Mutations in an antibody Fv against Rheinheimera NrdH-redoxin

The binder covers a surface of Rheinheimera NrdH-redoxin made mostly of loops and helices, where an exposed tryptophan and a hydrophobic patch lie among charged side chains. All structures and binding outcomes described here come from computation, and none has been measured.

Target sequence: MSATPLVLYSTWGCHLCEEAQSLLTQQQLSFTVLDIVDDPVAFAKFRTSIPVLGAGFQYLYWPFDQESLRDFINEHSLQGK

Starting Fv: VH: EVQLVESGGGLVQPGGSLRLSCAASGFTDSSPREHWVRQAPGKGLEWVASIAADGSKTSYADSVKGRFTISADTSKNTAYLQMNSLRAEDTAVYYCARRRRTDDPYALFTFHYWGQGTLVTVSS VL: DIQMTQSPSSLSASVGDRVTITCRASQSDDGFFAWYQQKPGKAPKLLIYSASKLQSGVPSRFSGSRSGTDFTLTISSLQPEDFATYYCQQSYGRIITFGQGTKVEIK

Here is the predicted structure of the unmutated complex.
Amino acid sequence: MSATPLVLYSTWGCHLCEEAQSLLTQQQLSFTVLDIVDDPVAFAKFRTSIPVLGAGFQYLYWPFDQESLRDFINEHSLQGK
Amino acid sequence: EVQLVESGGGLVQPGGSLRLSCAASGFTDSSPREHWVRQAPGKGLEWVASIAADGSKTSYADSVKGRFTISADTSKNTAYLQMNSLRAEDTAVYYCARRRRTDDPYALFTFHYWGQGTLVTVSS
Amino acid sequence: DIQMTQSPSSLSASVGDRVTITCRASQSDDGFFAWYQQKPGKAPKLLIYSASKLQSGVPSRFSGSRSGTDFTLTISSLQPEDFATYYCQQSYGRIITFGQGTKVEIK
């Protein structure tokens, strides 16, 4: 496992979360999807903000696009592979 | 048209078992989170159990933990509630319910779709 | 442990009356409240989500509001089809809680 795994905070039925996941997949990033309903800490933190991309203690909040996603990954020592 | 149809209710003796089914049709996605909510005669609504869209996570009300098991068969778009060690207080109409897809994050946690309900009577 | 105290448990009202129903949450929440209407023999129907947003197809005489942990459903001018039982709901992650219900009866 890399030192800074990517986590997409999401939930079922969230159209923006699906869009975010598509952006991550298009950049061929390695990430896990976390349903905030199933994680009390994530729910309390992100329940009105999903989708959120996490890399350790750094977060990229929606909206983001291919450019801002790439910038975030570069700033935090690229993790997607 | 979206539809949820419960089945499997009936009369059962205390200590008995019953399996409820919730068949979903008209949905364009594969596996929304499934919920069971019950209503005892003349009483209010009580959430019973939920299962995650992929079937991997379940949750239960304290009143049914250890006795009820929720499961899903995604190939049949059907959720199940296995009810064991039934008690008189489990007598209720059992509804299944689902959330809808939406861009409003606050709407992701409300029940937009309900079935018609199936009656379970636990009596000697 | 999240509990909802809904009041009143029942009320009698006439067509045209303004009706107010309140739920108090035992725990602070950030707007995951819903209101449902249920007529006898029928499944519940969503009226209000996000404490104050009206579900599509619900008449504008229904409104919801929040003050801290107090949530209110208001019917501005009661109609014959509004005689029903009303439930509030809070969700916090996997925990889902309903109020005890308020039966609105014809006076």

Numbering is sequential along each chain. Binder residues are labelled heavy or light, and the starting design is the initial lead.

The first round tests light Asp30Asn in CDR-L1, where the aspartate forms a salt bridge with target Arg47. Predicted affinity is essentially unchanged, and the lead stays. Asparagine trades the salt bridge for a backbone hydrogen bond to Arg47, suggesting that the charge is dispensable.

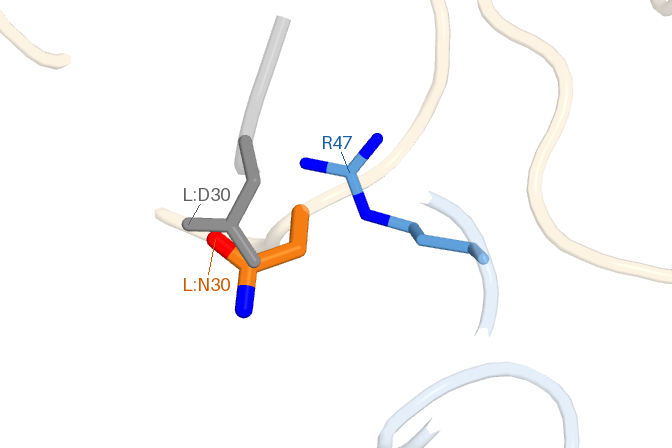
Light Asp30Asn is shown beside target Arg47, with the old side chain gray, the new one orange and the target blue. The close-ups each come from a single predicted structure, whose polar contacts are dashed; the description keeps to bonds found in a majority of the models.

Heavy Pro32Ser replaces a CDR-H1 proline that rests against target Trp12. The variant ranks about level with the current lead and is not kept. Serine also touches Trp12, so the proline ring appears unnecessary for this contact.

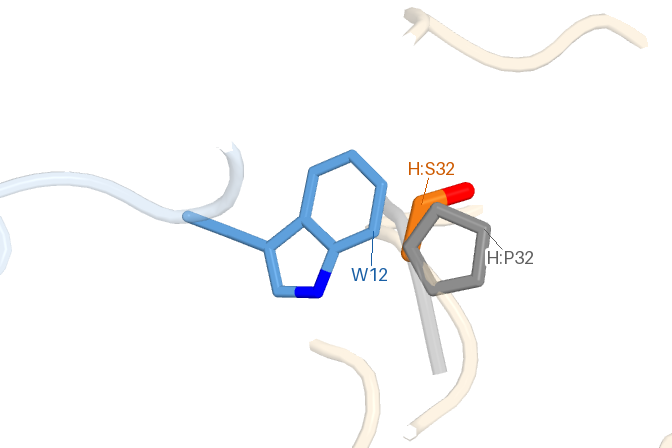
Heavy Pro32Ser is shown with target Trp12.

Round three combines heavy Asp103Tyr + light Arg94Val. The CDR-H3 aspartate touches target His15, while the CDR-L3 arginine contacts target Val37 and pairs with Asp38. The modelled interaction gets stronger, and both mutations are carried forward. Tyrosine reaches Leu16 as well as His15, and valine keeps the Val37 contact without the salt bridge. Added hydrophobic packing may be responsible, but neither mutation can be credited alone.

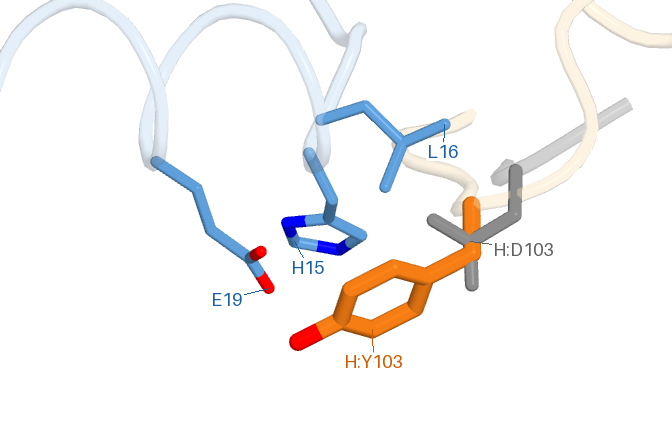
Heavy Asp103Tyr is shown with target His15, Leu16 and Glu19.

Heavy Phe27Trp alters a CDR-H1 residue that has no lasting contact with the target. It is predicted to be advantageous and joins the lead. The larger indole reaches target Trp12, probably covering more of that exposed aromatic side chain.

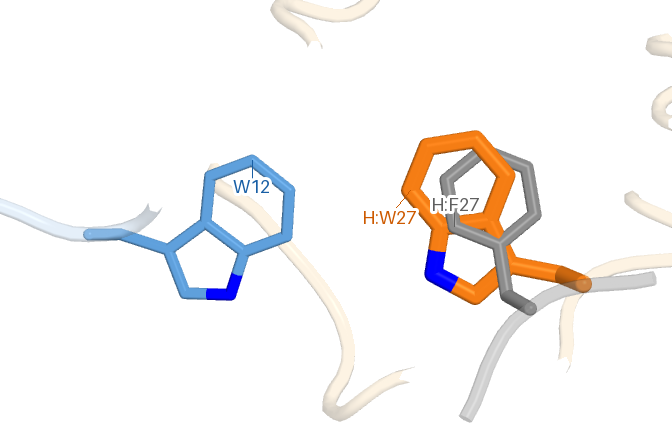
Heavy Phe27Trp is shown with target Trp12.

Heavy Pro32Tyr puts an aromatic ring in place of the proline against target Trp12. This design ranks worse and is dropped. Tyrosine touches Trp12, and heavy Ser31 gains a hydrogen bond to it, but heavy Trp27 and Ser30 lose their hold on that residue. The bulky ring seems to displace its neighbors.

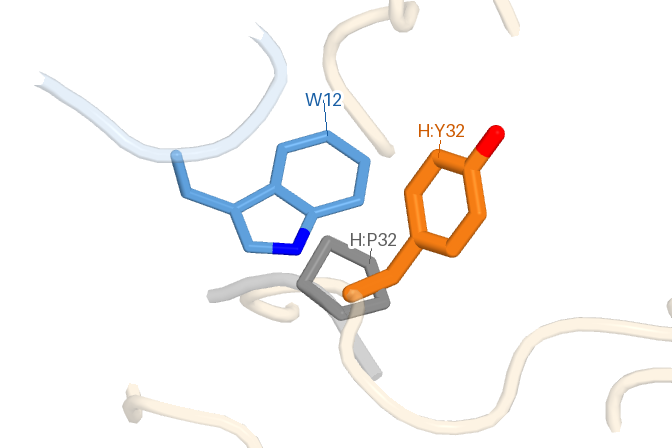
Heavy Pro32Tyr is shown with target Trp12.

Round six introduces light Phe32Glu in CDR-L1, where phenylalanine lies against target Phe43, Arg47 and Thr48. Predicted affinity rises, making this the current lead. Glutamate only grazes Arg47, so its own contacts do not explain the gain. Removing the ring may let CDR-H3 settle differently: heavy Tyr103 now meets target Thr11 and Cys14, and heavy Arg99 lies against Trp12, although heavy Arg33 loses its salt bridge to Asp35.

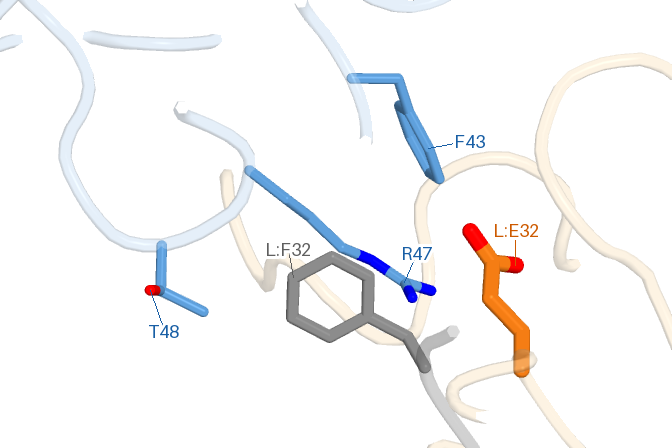
Light Phe32Glu is shown with target Phe43, Arg47 and Thr48.

Heavy Arg101Val replaces a CDR-H3 arginine that contacts target Trp12 and forms a salt bridge with Glu18. The mutation is expected to reduce affinity and is discarded. Valine preserves the Trp12 contact but cannot pair with Glu18. That loss is the likely cost, even though the bridge from heavy Arg33 to target Asp35 returns.

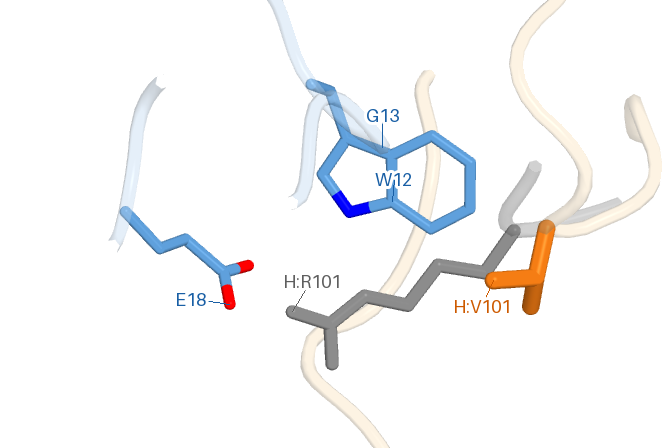
Heavy Arg101Val is shown with target Trp12, Gly13 and Glu18.

In round eight, light Asp30Gln changes the aspartate that now holds target Arg47 through both a salt bridge and a backbone hydrogen bond. It is predicted to be tolerated, with no gain, so aspartate stays. Glutamine retains only the hydrogen bond, which, as with asparagine, appears sufficient.

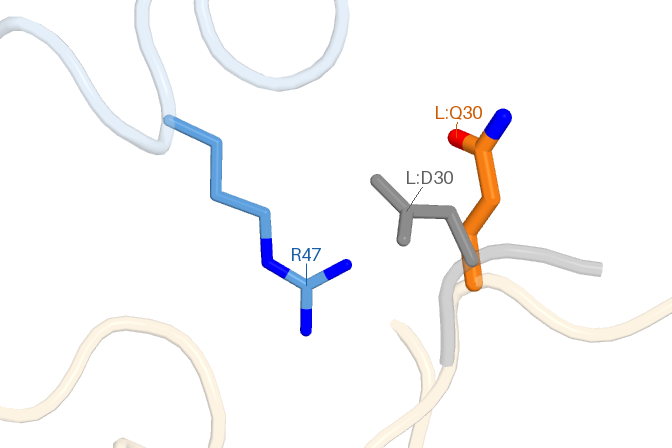
Light Asp30Gln is shown with target Arg47.

Heavy Pro32Glu + heavy Tyr103Asp makes two positions acidic. The proline touches target Trp12, while the tyrosine contacts Thr11, Cys14 and Ile50 and hydrogen-bonds to the Arg47 backbone. The modelled interaction gets weaker, and the pair is rejected. Glutamate still touches Trp12, but the binder shifts, aspartate meets only His15, and several hydrogen bonds to Trp12 disappear. Either charge may be poorly suited to these largely nonpolar contacts.

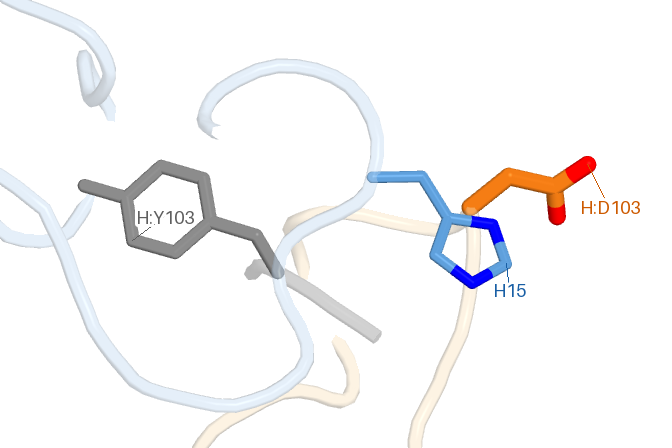
Heavy Tyr103Asp is shown with target His15, with the old binder superimposed on the new pose.

Heavy Tyr106Ala removes a CDR-H3 ring that lies along target Arg47 and Thr48. The ranking hardly moves, and the lead is retained. Alanine makes no persistent contact, and the pose shifts. Heavy Tyr103 leaves target Thr11 and Cys14, while heavy Arg101 gains Gly13 and His15 and heavy Arg33 pairs with Asp35, which may compensate.

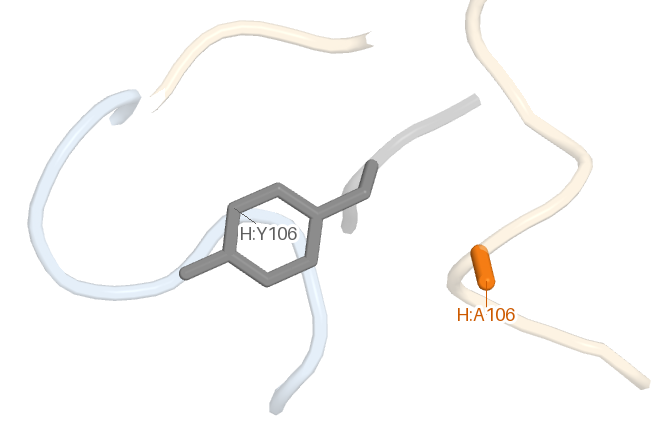
Heavy Tyr106Ala is shown with the old binder superimposed on the new pose and no target residue near enough to draw.

Round eleven pairs heavy Ser31Phe + heavy Tyr103Trp. The serine makes a backbone hydrogen bond to target Trp12, and the tyrosine contacts Thr11, Cys14, Arg47 and Ile50. Predicted affinity holds about steady, and neither mutation is adopted. Phenylalanine keeps the backbone bond, whereas tryptophan finds no stable partner. The bridge from heavy Arg33 to target Asp35 reappears and may offset the loss, so the tyrosine's particular contacts seem replaceable.

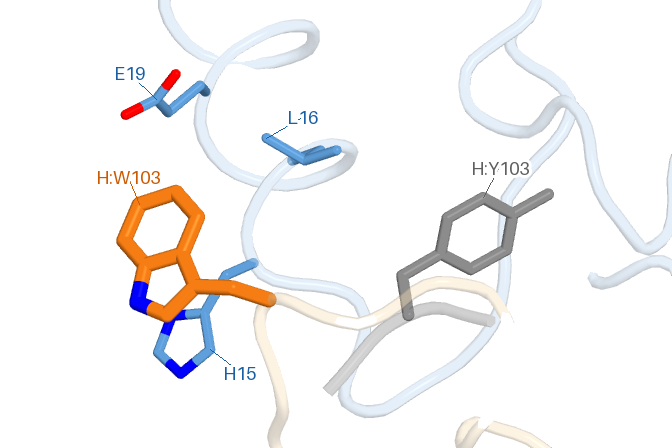
Heavy Tyr103Trp is shown with target His15, Leu16 and Glu19, with the old binder superimposed on the new pose.

Heavy Thr102Gly removes a CDR-H3 side chain from a residue that only brushes target Gly13. The design ranks better and becomes the current lead. Glycine forms a backbone-to-backbone hydrogen bond with Gly13, which heavy Arg101 now also touches. Its small size and flexibility probably let the two main chains approach closely.

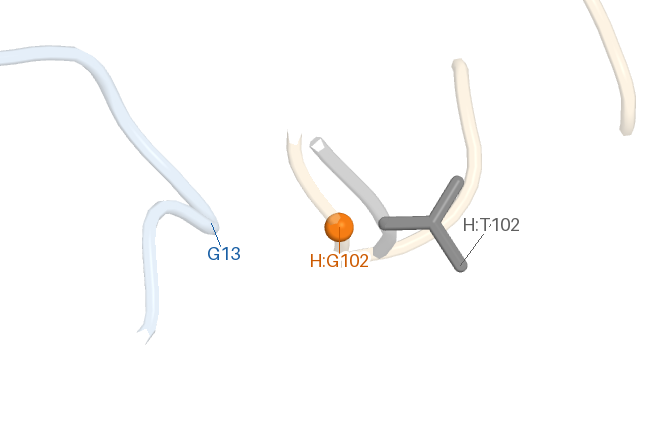
Heavy Thr102Gly is shown with target Gly13.

Heavy Tyr106Gly returns to the tyrosine against target Arg47 and Thr48. The mutation is predicted to be damaging and is not carried forward. Glycine scarcely reaches Arg47, and both the light Asp30 salt bridge and the heavy Ser31 bond to target Trp12 are lost. Since alanine was tolerated in an earlier lead, excess loop flexibility is a likelier cause than the missing ring alone.

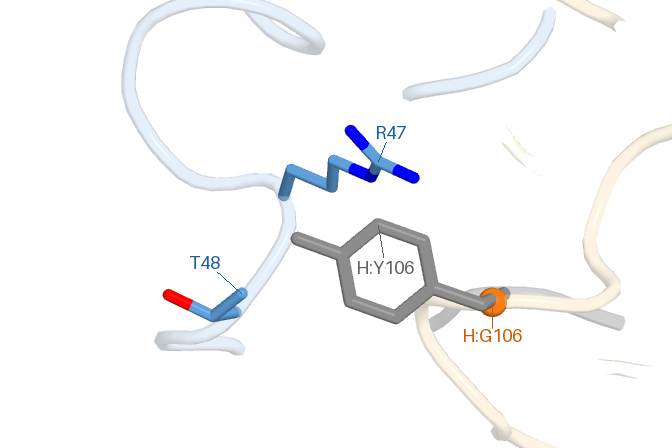
Heavy Tyr106Gly is shown with target Arg47 and Thr48.

Heavy Gly102Ala + heavy Tyr103Ser changes the glycine bonded to target Gly13 and the tyrosine that contacts Thr11, Cys14, Arg47 and Ile50. Predicted affinity falls, leaving the lead in place. Alanine keeps the Gly13 bond, and both new residues hydrogen-bond to His15. However, the binder shifts, separating heavy Pro105 from Arg47 and heavy Arg99 from its packing on Trp12. The new bonds apparently fail to make up for this, though the two mutations' effects cannot be separated.

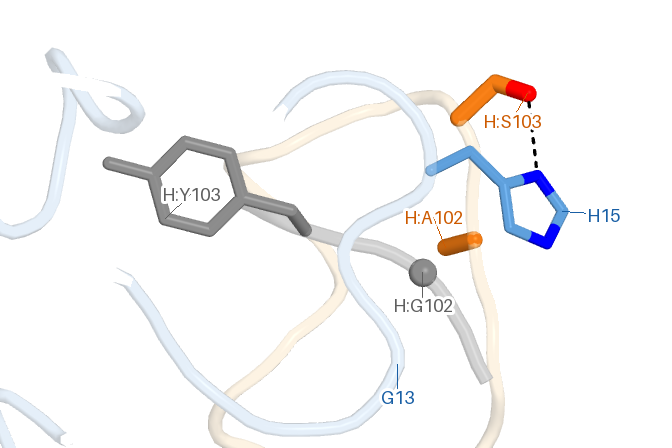
Heavy Gly102Ala + heavy Tyr103Ser is shown with target Gly13 and His15, with the old binder superimposed on the new pose.

Round fifteen tests heavy Pro32Val at the proline beside target Trp12. The modelled interaction is about as strong as before, and proline stays. Valine maintains the contact, while heavy Ser30 loses its hydrogen bonds to Trp12 at no evident cost. Together with serine and tyrosine, this suggests that the position prefers compact residues.

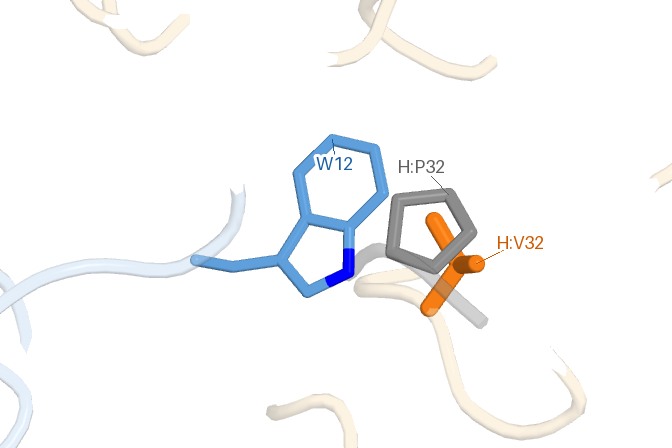
Heavy Pro32Val is shown with target Trp12.

Heavy Ser31Asp replaces the serine that makes a backbone hydrogen bond to target Trp12. It ranks worse and is set aside. Aspartate touches Trp12 without that bond, heavy Ser30 loses its bonds too, and heavy Arg99 no longer packs there. Phenylalanine preserved the backbone bond in round eleven, so charge seems a likelier problem than size.

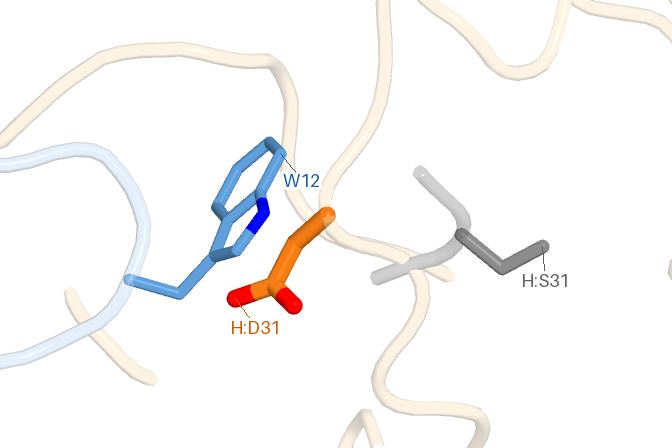
Heavy Ser31Asp is shown with target Trp12.

The best design is the lead from round twelve, carrying heavy Phe27Trp + heavy Thr102Gly + heavy Asp103Tyr + light Phe32Glu + light Arg94Val. It ranks far better than the start, and its interface is predicted with confidence.

Final Fv: VH: EVQLVESGGGLVQPGGSLRLSCAASGWTDSSPREHWVRQAPGKGLEWVASIAADGSKTSYADSVKGRFTISADTSKNTAYLQMNSLRAEDTAVYYCARRRRGYDPYALFTFHYWGQGTLVTVSS VL: DIQMTQSPSSLSASVGDRVTITCRASQSDDGEFAWYQQKPGKAPKLLIYSASKLQSGVPSRFSGSRSGTDFTLTISSLQPEDFATYYCQQSYGVIITFGQGTKVEIK

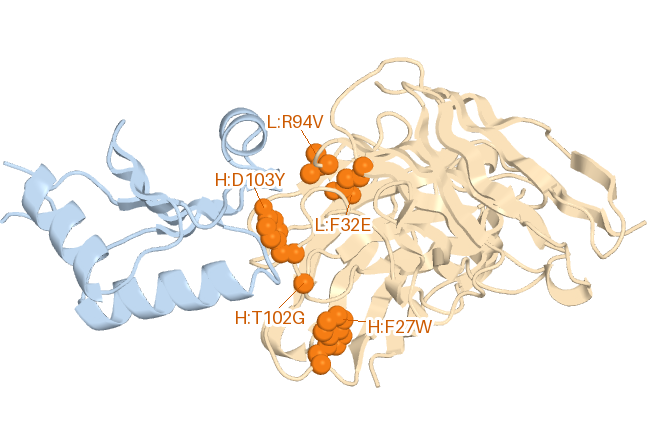
The whole final complex is shown with the target pale blue, the binder pale orange and the side chains that differ from the start as orange spheres.

The predictions favor a binder that surrounds target Trp12, with tryptophan at heavy 27, a compact residue at heavy 32, and hydrogen bonds from heavy Ser30, Ser31 and Arg99. They favor arginine at heavy 101 to pair with target Glu18, glycine at heavy 102 against Gly13, and an aromatic residue at heavy 103, though that position was only changed in paired mutations. Near target Arg47, glutamate is preferred to phenylalanine at light 32, while light 30 accepts aspartate or a neutral amide. Heavy Leu108, heavy Phe109 and light Tyr92 cover the hydrophobic Val37 and Phe43 patch, and heavy Arg33 pairs with Asp38, but none of these was varied. The predictions argue against a bulky ring at heavy 32, an acidic residue at heavy 31, loss of the Glu18 salt bridge, and glycine at heavy 106.